The target is a metalloprotease from a Nocardioidaceae bacterium, possibly just one domain of it.

Target sequence: MTDAGAGRRVRVVRSGGFAGMRLERELDLDQLDNTDAESWRRLIDSPAVQEPARVERPHPDGFSYRVVSDADGVDVTLPEQQLGAEDRSLLERALRPGPPETS

Starting design, an 89-residue minibinder: SDMNKLPLQMTASGGVIINIVIEKLKKNVYNLEITIKGHVMPAKLTLKGGEIDLDVDAKTKIEKRLMKKFFDEIILVFKEVFKPELAAQ

Structure prediction before any mutation:
């Protein structure tokens, strides 16, 4: 491995709401500032991701977030109701149009 | 930083799938690529005054008909997608 800039990638998909809306973004966690990178590590290590609930609650007006990380062996879908405000804000920043948030 | 595109998919009336790729040019200004039934149309989206201004480069009669048919549904989806940016106006 000779590419020192290769990063850990996470794919985030938001589904739900009206019109079958689906937003998708792949992030390189190594390109985030340290605060957001730490927040992503905390999310991936959290019980919500490591011990996902069996009950799926897709509502027409609600969102669900799929988080996929091959490096961490993660592919989970989290209804927005299962997320704390900090985690939801992190996922929403990842899916805003334009470059990922740096603060 | 060069992976600045956000793919969006929506399902419109009649089960029609619309794919949109969003690329930010600068604050409140975005390039879009809108695909409906295989027709690919460039567009520009501007946020100002809490409103969405969507200018689609629909060249053919079919493209113009598709945009006329689905424009309002696309705007509603964009109001949700850009909700934080619009609230910050």
């Amino acid at each position: 491995m000779t590419d020192a800039g290769a990063g850990r990638r996470v794919r985030v998909v938001r589904s739900g709401g009206f019109a079958g809306m689906r937003l998708e973004r792949e992030l390189d966690l190594d390109q985030l500032d340290n605060t957001d990178a730490e927040s992503w590590r905390r999310l991936i290590d959290s019980p919500a991701v490591q011990e996902p609930a069996r009950v799926e609650r897709p509502h027409p007006d609600g969102f669900s977030y799929r988080v996929v990380s091959d490096a961490d062996g993660v592919d989970v879908t989290l209804p927005e109701q299962q997320l704390g405000a900090e985690d939801r804000s992190l996922l929403e920043r990842a899916l805003r149009p334009g470059p990922p948030e740096t603060s | 930083s060069d992976m600045n595109k956000l793919p969006l998919q929506m399902t419109a009336s009649g089960g029609v799938i619309i794919n949109i790729v969003i690329e930010k040019l600068k604050k409140n200004v975005y390039n879009l690529e809108i695909t409906i039934k295989g027709h690919v149309m460039p567009a520009k989206l501007t946020l100002k005054g809490g409103e969405i201004d969507l200018d689609v480069d629909a060249k053919t009669k079919i493209e113009k008909r598709l945009m006329k048919k689905f424009f309002d549904e696309i705007i509603l989806v964009f109001k949700e997608v850009f909700k934080p940016e619009l609230a910050a106006q």

Everything said here about binding, structures and outcomes alike, is computed rather than measured.

The binder's first strand pairs with the target, with P7, Q9 and T11 making backbone hydrogen bonds to target E24, R22 and A19. Alongside, binder L6 and L8 cover target L23. The binder's helix lies against target F18 and M21, while binder I22, Y30 and F82 gather around target P97.

Each variant carries mutations in the binder and is compared with the template, the best design so far.

What does V81A, in the helix, do?

Prediction: The modelled interface deteriorates sharply, and no reliable pose is found. V81 only grazes target M21, L23 and P97, but alanine may leave a gap among these nonpolar groups.

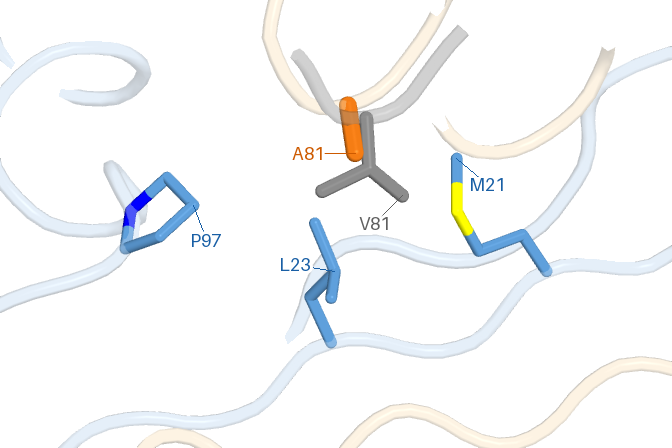
V81A beside target M21, L23 and P97, with the old side chain gray, the new one orange and target residues blue. Here and below, any dashes link polar atoms that lie close in one sampled model; the text counts only contacts that most of the models share.

How does K24E/V81A, in the second strand and helix, fare?

Prediction: The pair is strongly deleterious, leaving the placement uncertain. Binder K24 rests on target G98, but V81A alone has the same outcome, so the charge reversal cannot be judged.

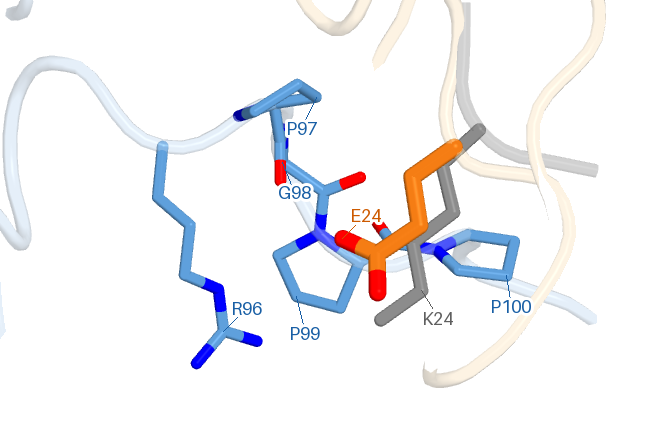
K24E with the target loop from R96 to P100.

What follows from I62R, in the helix?

Prediction: It is beneficial and becomes the template. Neither residue holds a steady target contact, but binder E85 gains a salt bridge with target R96. Any effect is presumably indirect.

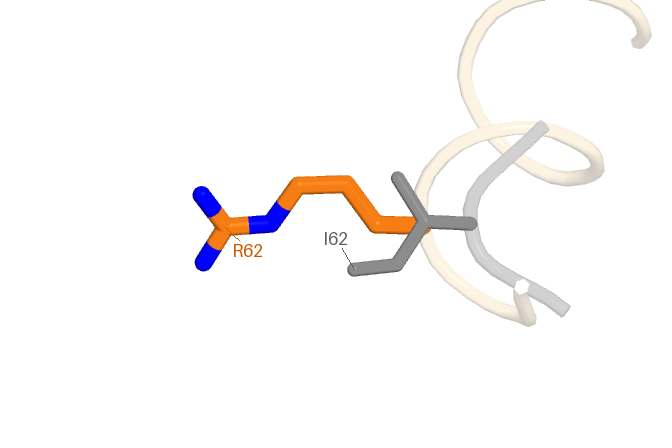
I62R, with no target residue close enough to draw.

What about L8Q/V81Y, in the first strand and helix?

Prediction: The modelled interface becomes far worse, with no dependable pose. Glutamine puts a polar group where L8 covers target M21 and L23, and tyrosine may crowd the spot where V81 brushes target M21. Either could be responsible.

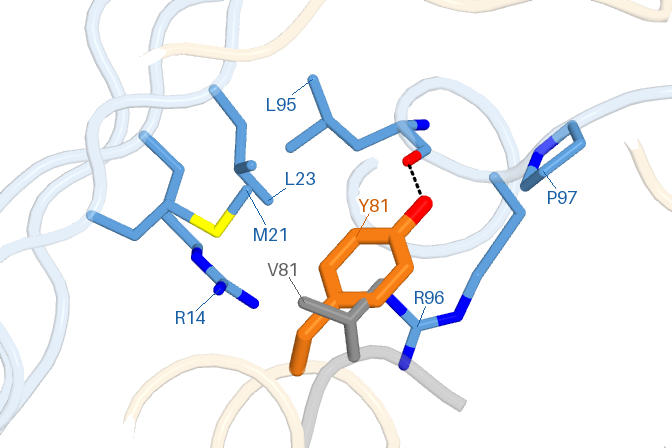
V81Y near target M21, L23, L95 and P97.

How does V77E, in the helix, compare?

Prediction: It is highly deleterious, and the binder cannot be placed with confidence. V77 nestles against target F18 and M21, greasy neighbours that probably cannot compensate for burying a carboxylate.

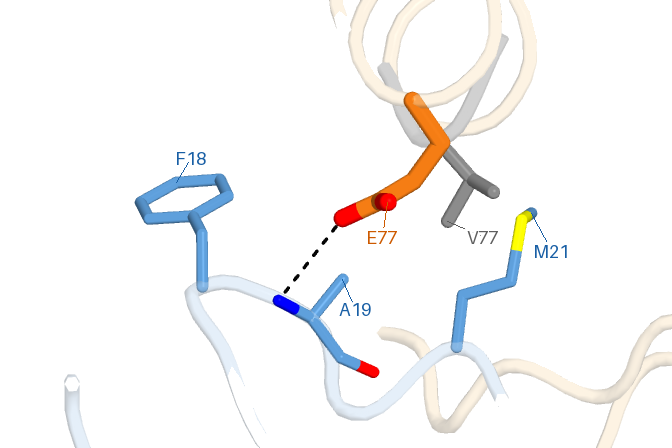
V77E with target F18, A19 and M21.

What does E85R, also in the helix, do?

Prediction: A large deterioration follows, with no reliable pose. E85 forms a salt bridge with target R96, and arginine would likely turn that attraction into repulsion.

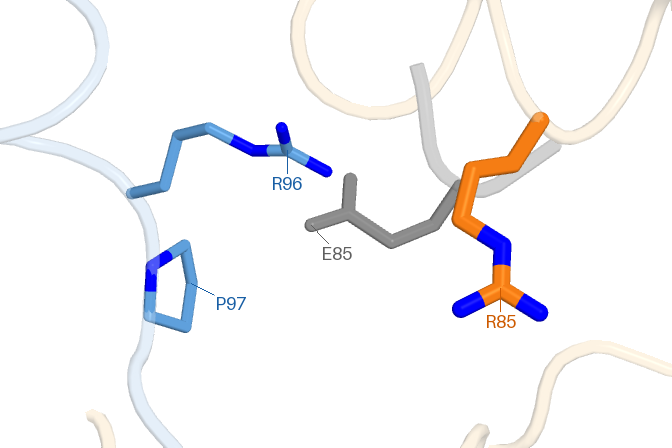
E85R near target R96 and P97, with the variant laid onto the earlier design's pose.

How does K5E/L6K, where the opening loop meets the first strand, fare?

Prediction: The pair is strongly deleterious, and the pose becomes uncertain. K5 only skims target R25, whereas L6 sits against target L23, R25, L95 and P97. A charge in that largely nonpolar site is the likelier cause, though neither mutation is isolated.

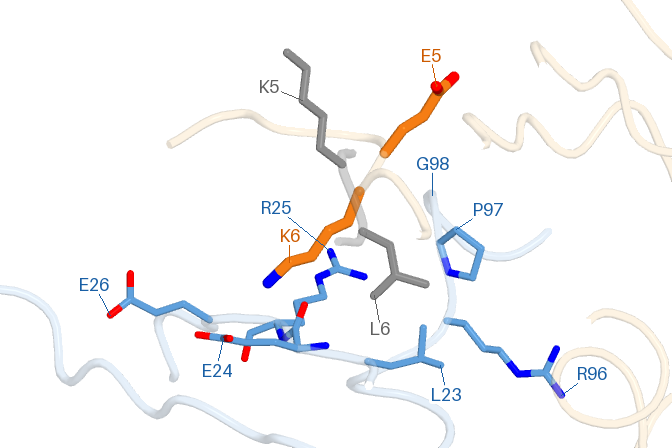
K5E/L6K with target L23 to E26 and R96 to G98.

What about L6F, in the first strand?

Prediction: The modelled interface deteriorates. Phenylalanine keeps leucine's partners and adds target R96, while binder E80 gains contact with target F63. The contacts do not explain the loss, though the rigid ring may fit less well.

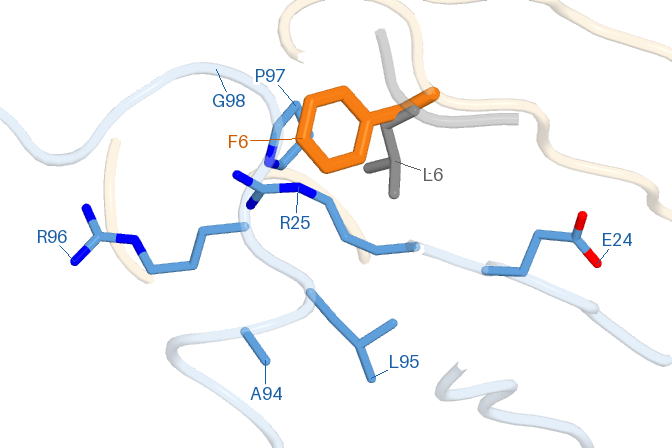
L6F near target R25, L95, R96 and P97.

What follows from P7F, in the first strand?

Prediction: A large benefit makes this the new template. Both residues bond through the backbone to target E24. Binder M3 gains contact with target R9 and E26, while binder L76 loosens from target F18. Proline is rigid and lacks a backbone NH, so replacing it may allow better strand pairing.

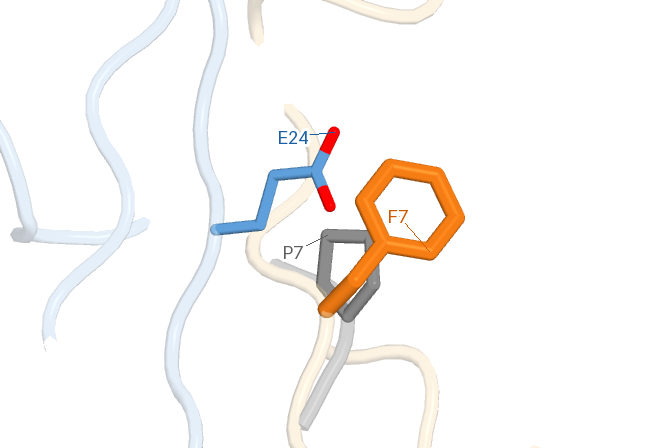
P7F beside target E24.

How does M3W/V81L, in the opening loop and helix, compare?

Prediction: The pair is neutral, so the template stays. Tryptophan keeps target L27 and D28 but loses methionine's contacts with target R9 and E26 and its backbone bond to target R25. Leucine retains a backbone bond to target R96 and adds packing on target L23 and P97. Losses and gains may cancel.

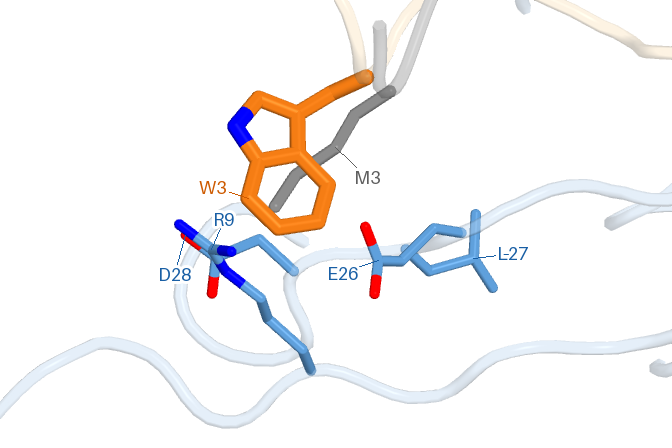
M3W with target R9, E26, L27 and D28.

What does L76M, in the helix, do?

Prediction: Little changes. Methionine settles against target F18, which leucine scarcely reaches, but the closer contact brings no modelled advantage.

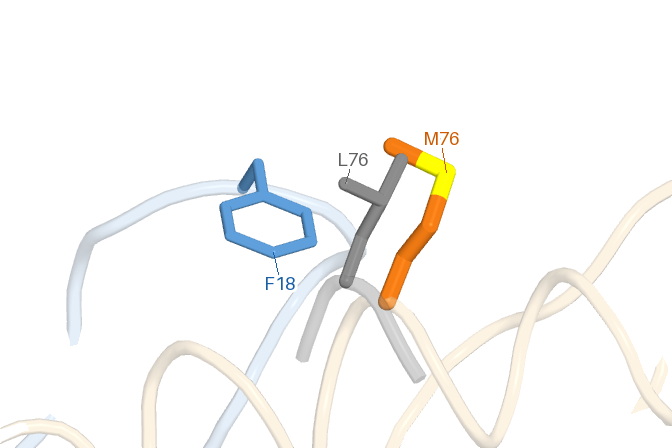
L76M beside target F18.

How does M3G/L8M, in the opening loop and first strand, fare?

Prediction: The modelled interface holds level. Glycine gives up methionine's packing but keeps the backbone bond to target R25, and M8 covers target M21 and L23 as leucine does. New contacts elsewhere, including binder K24 with target P100, may offset the loss.

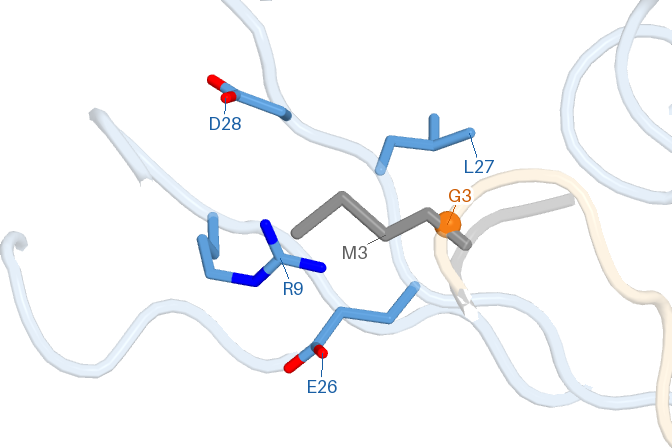
M3G with target R9, E26, L27 and D28.

What about F7L/K24F, in the first and second strands?

Prediction: The effect is neutral. L7 keeps the backbone bond to target E24 and also leans on it. F24 lies along target P97, G98 and P99, where lysine makes only glancing contact, but binder M3 loses target R9 and E26. Rings often stack well on prolines, yet no net gain appears.

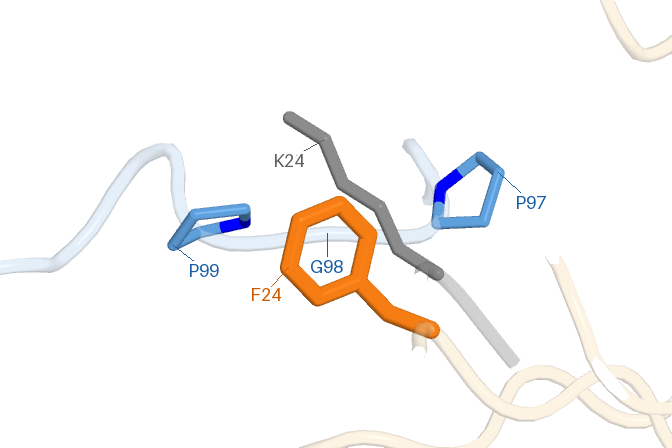
K24F with target P97, G98 and P99.

What follows from F7R/L8F, both in the first strand?

Prediction: The combination is deleterious. The backbone bond to target E24 and the packing on target M21 and L23 both persist, and binder L76 regains target F18, so the contacts offer no explanation. The ring may be too bulky at position 8, but arginine could also contribute.

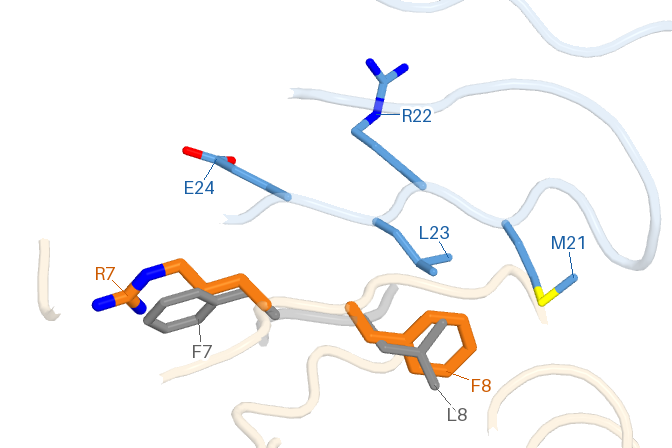
F7R/L8F along target M21 to E24.

How does T11N, in the first strand, compare?

Prediction: It makes no clear difference. The hydrogen bond to target A19 survives, as expected for a link between backbones.

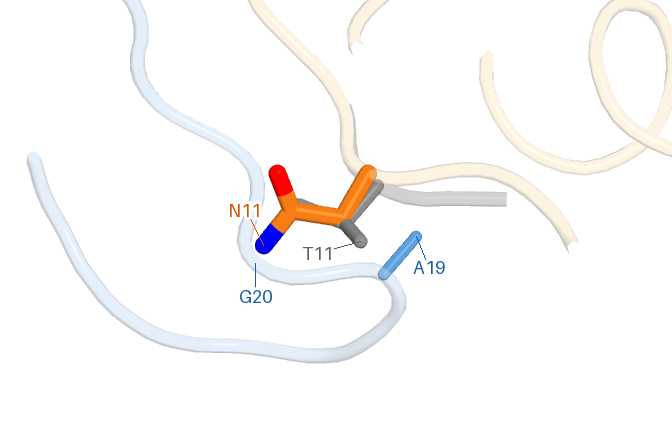
T11N with target A19 and G20.

What does F7K, in the first strand, do?

Prediction: It is neutral, and the backbone bond to target E24 remains. Since lysine serves about as well as phenylalanine, the earlier gain probably comes from removing proline.

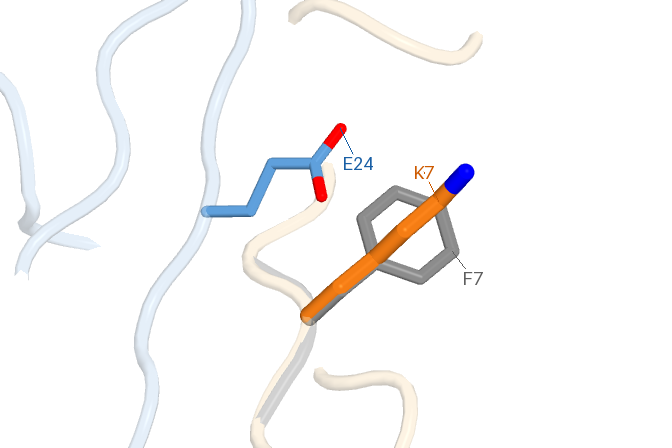
F7K beside target E24.

What about I22V, in the second strand?

Prediction: The modelled interface is essentially unchanged. Valine still reaches target P97, so isoleucine's extra carbon appears dispensable.

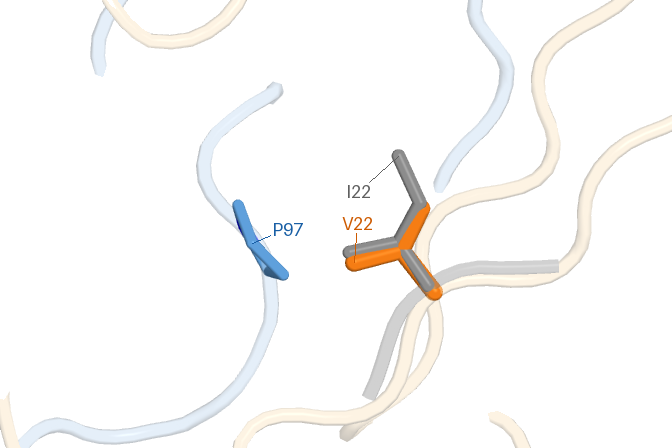
I22V beside target P97.

How does Y30P/P84L, in the third strand and helix, fare?

Prediction: The pair is severely deleterious, with no trustworthy pose. In the starting design, Y30 rests on target P97 and P84 on target R96. Proline removes the ring and may disrupt the binder's sheet, but P84L could share the blame.

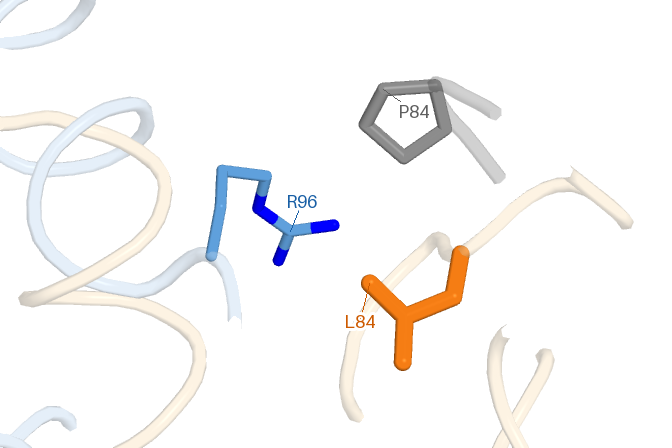
P84L near target R96, with the variant laid onto the earlier design's pose.

What follows from D2N/L76P, in the opening loop and helix?

Prediction: The modelled interface improves, and this variant becomes the template. N2 just reaches target E26, where aspartate has no steady contact and might be repelled, and P76 packs against target F18. Binder M3 trades target R9 and E26 for L32 and P100, binder K5 gains a backbone bond to target R25, and binder L6 loses target P97. Neither mutation can be credited alone.

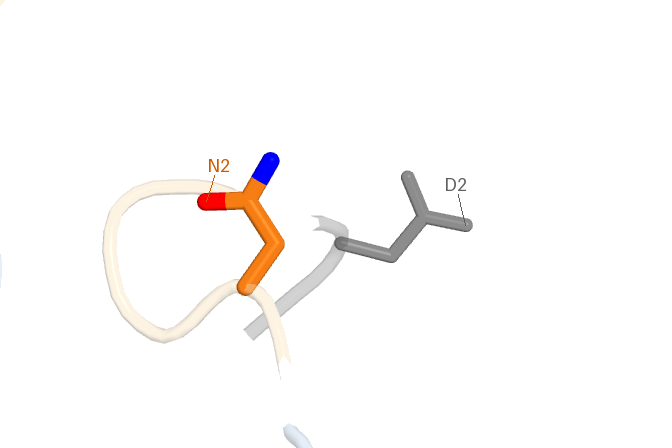
D2N, with no target residue close enough to draw.

The best design overall carries D2N/P7F/I62R/L76P. It is predicted to be far better than the start, with a confidently modelled interface.

Final sequence: SNMNKLFLQMTASGGVIINIVIEKLKKNVYNLEITIKGHVMPAKLTLKGGEIDLDVDAKTKREKRLMKKFFDEIIPVFKEVFKPELAAQ

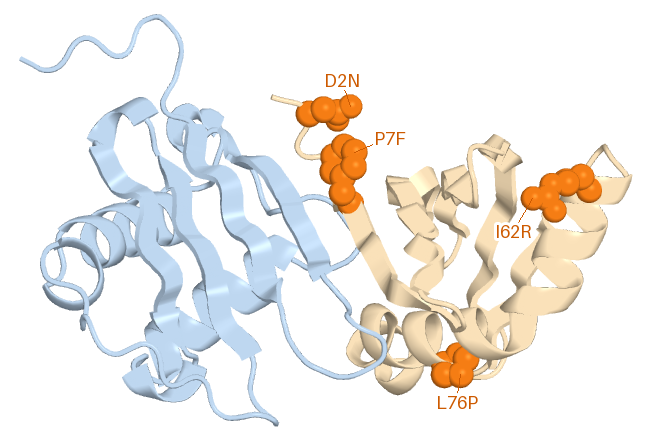
The final complex, with the target pale blue, the binder pale orange and side chains that differ from the start as orange spheres.

The predictions favor a binder strand that pairs with target A19, R22 and E24 through the backbones of positions 11, 9 and 7. Position 7 accepts aromatic, aliphatic or basic side chains, but is better without proline.

They also favor moderately sized nonpolar side chains over target F18, M21 and L23: leucine at binder position 6, leucine or perhaps methionine at 8, valine at 77, and valine or perhaps leucine at 81. Around target R96 and P97, they support keeping binder Y30 and F82, with glutamate at 85 for the salt bridge. Arginine at 62 is favored despite having no steady contact, as is N2 together with P76.

The changes predicted to be worth avoiding are a ring at 6, a negative charge at 77, alanine at 81 and a positive charge at 85. Lysine at 6, glutamine or phenylalanine at 8, tyrosine at 81 and proline at 30 are suspect, though each is seen only alongside another mutation.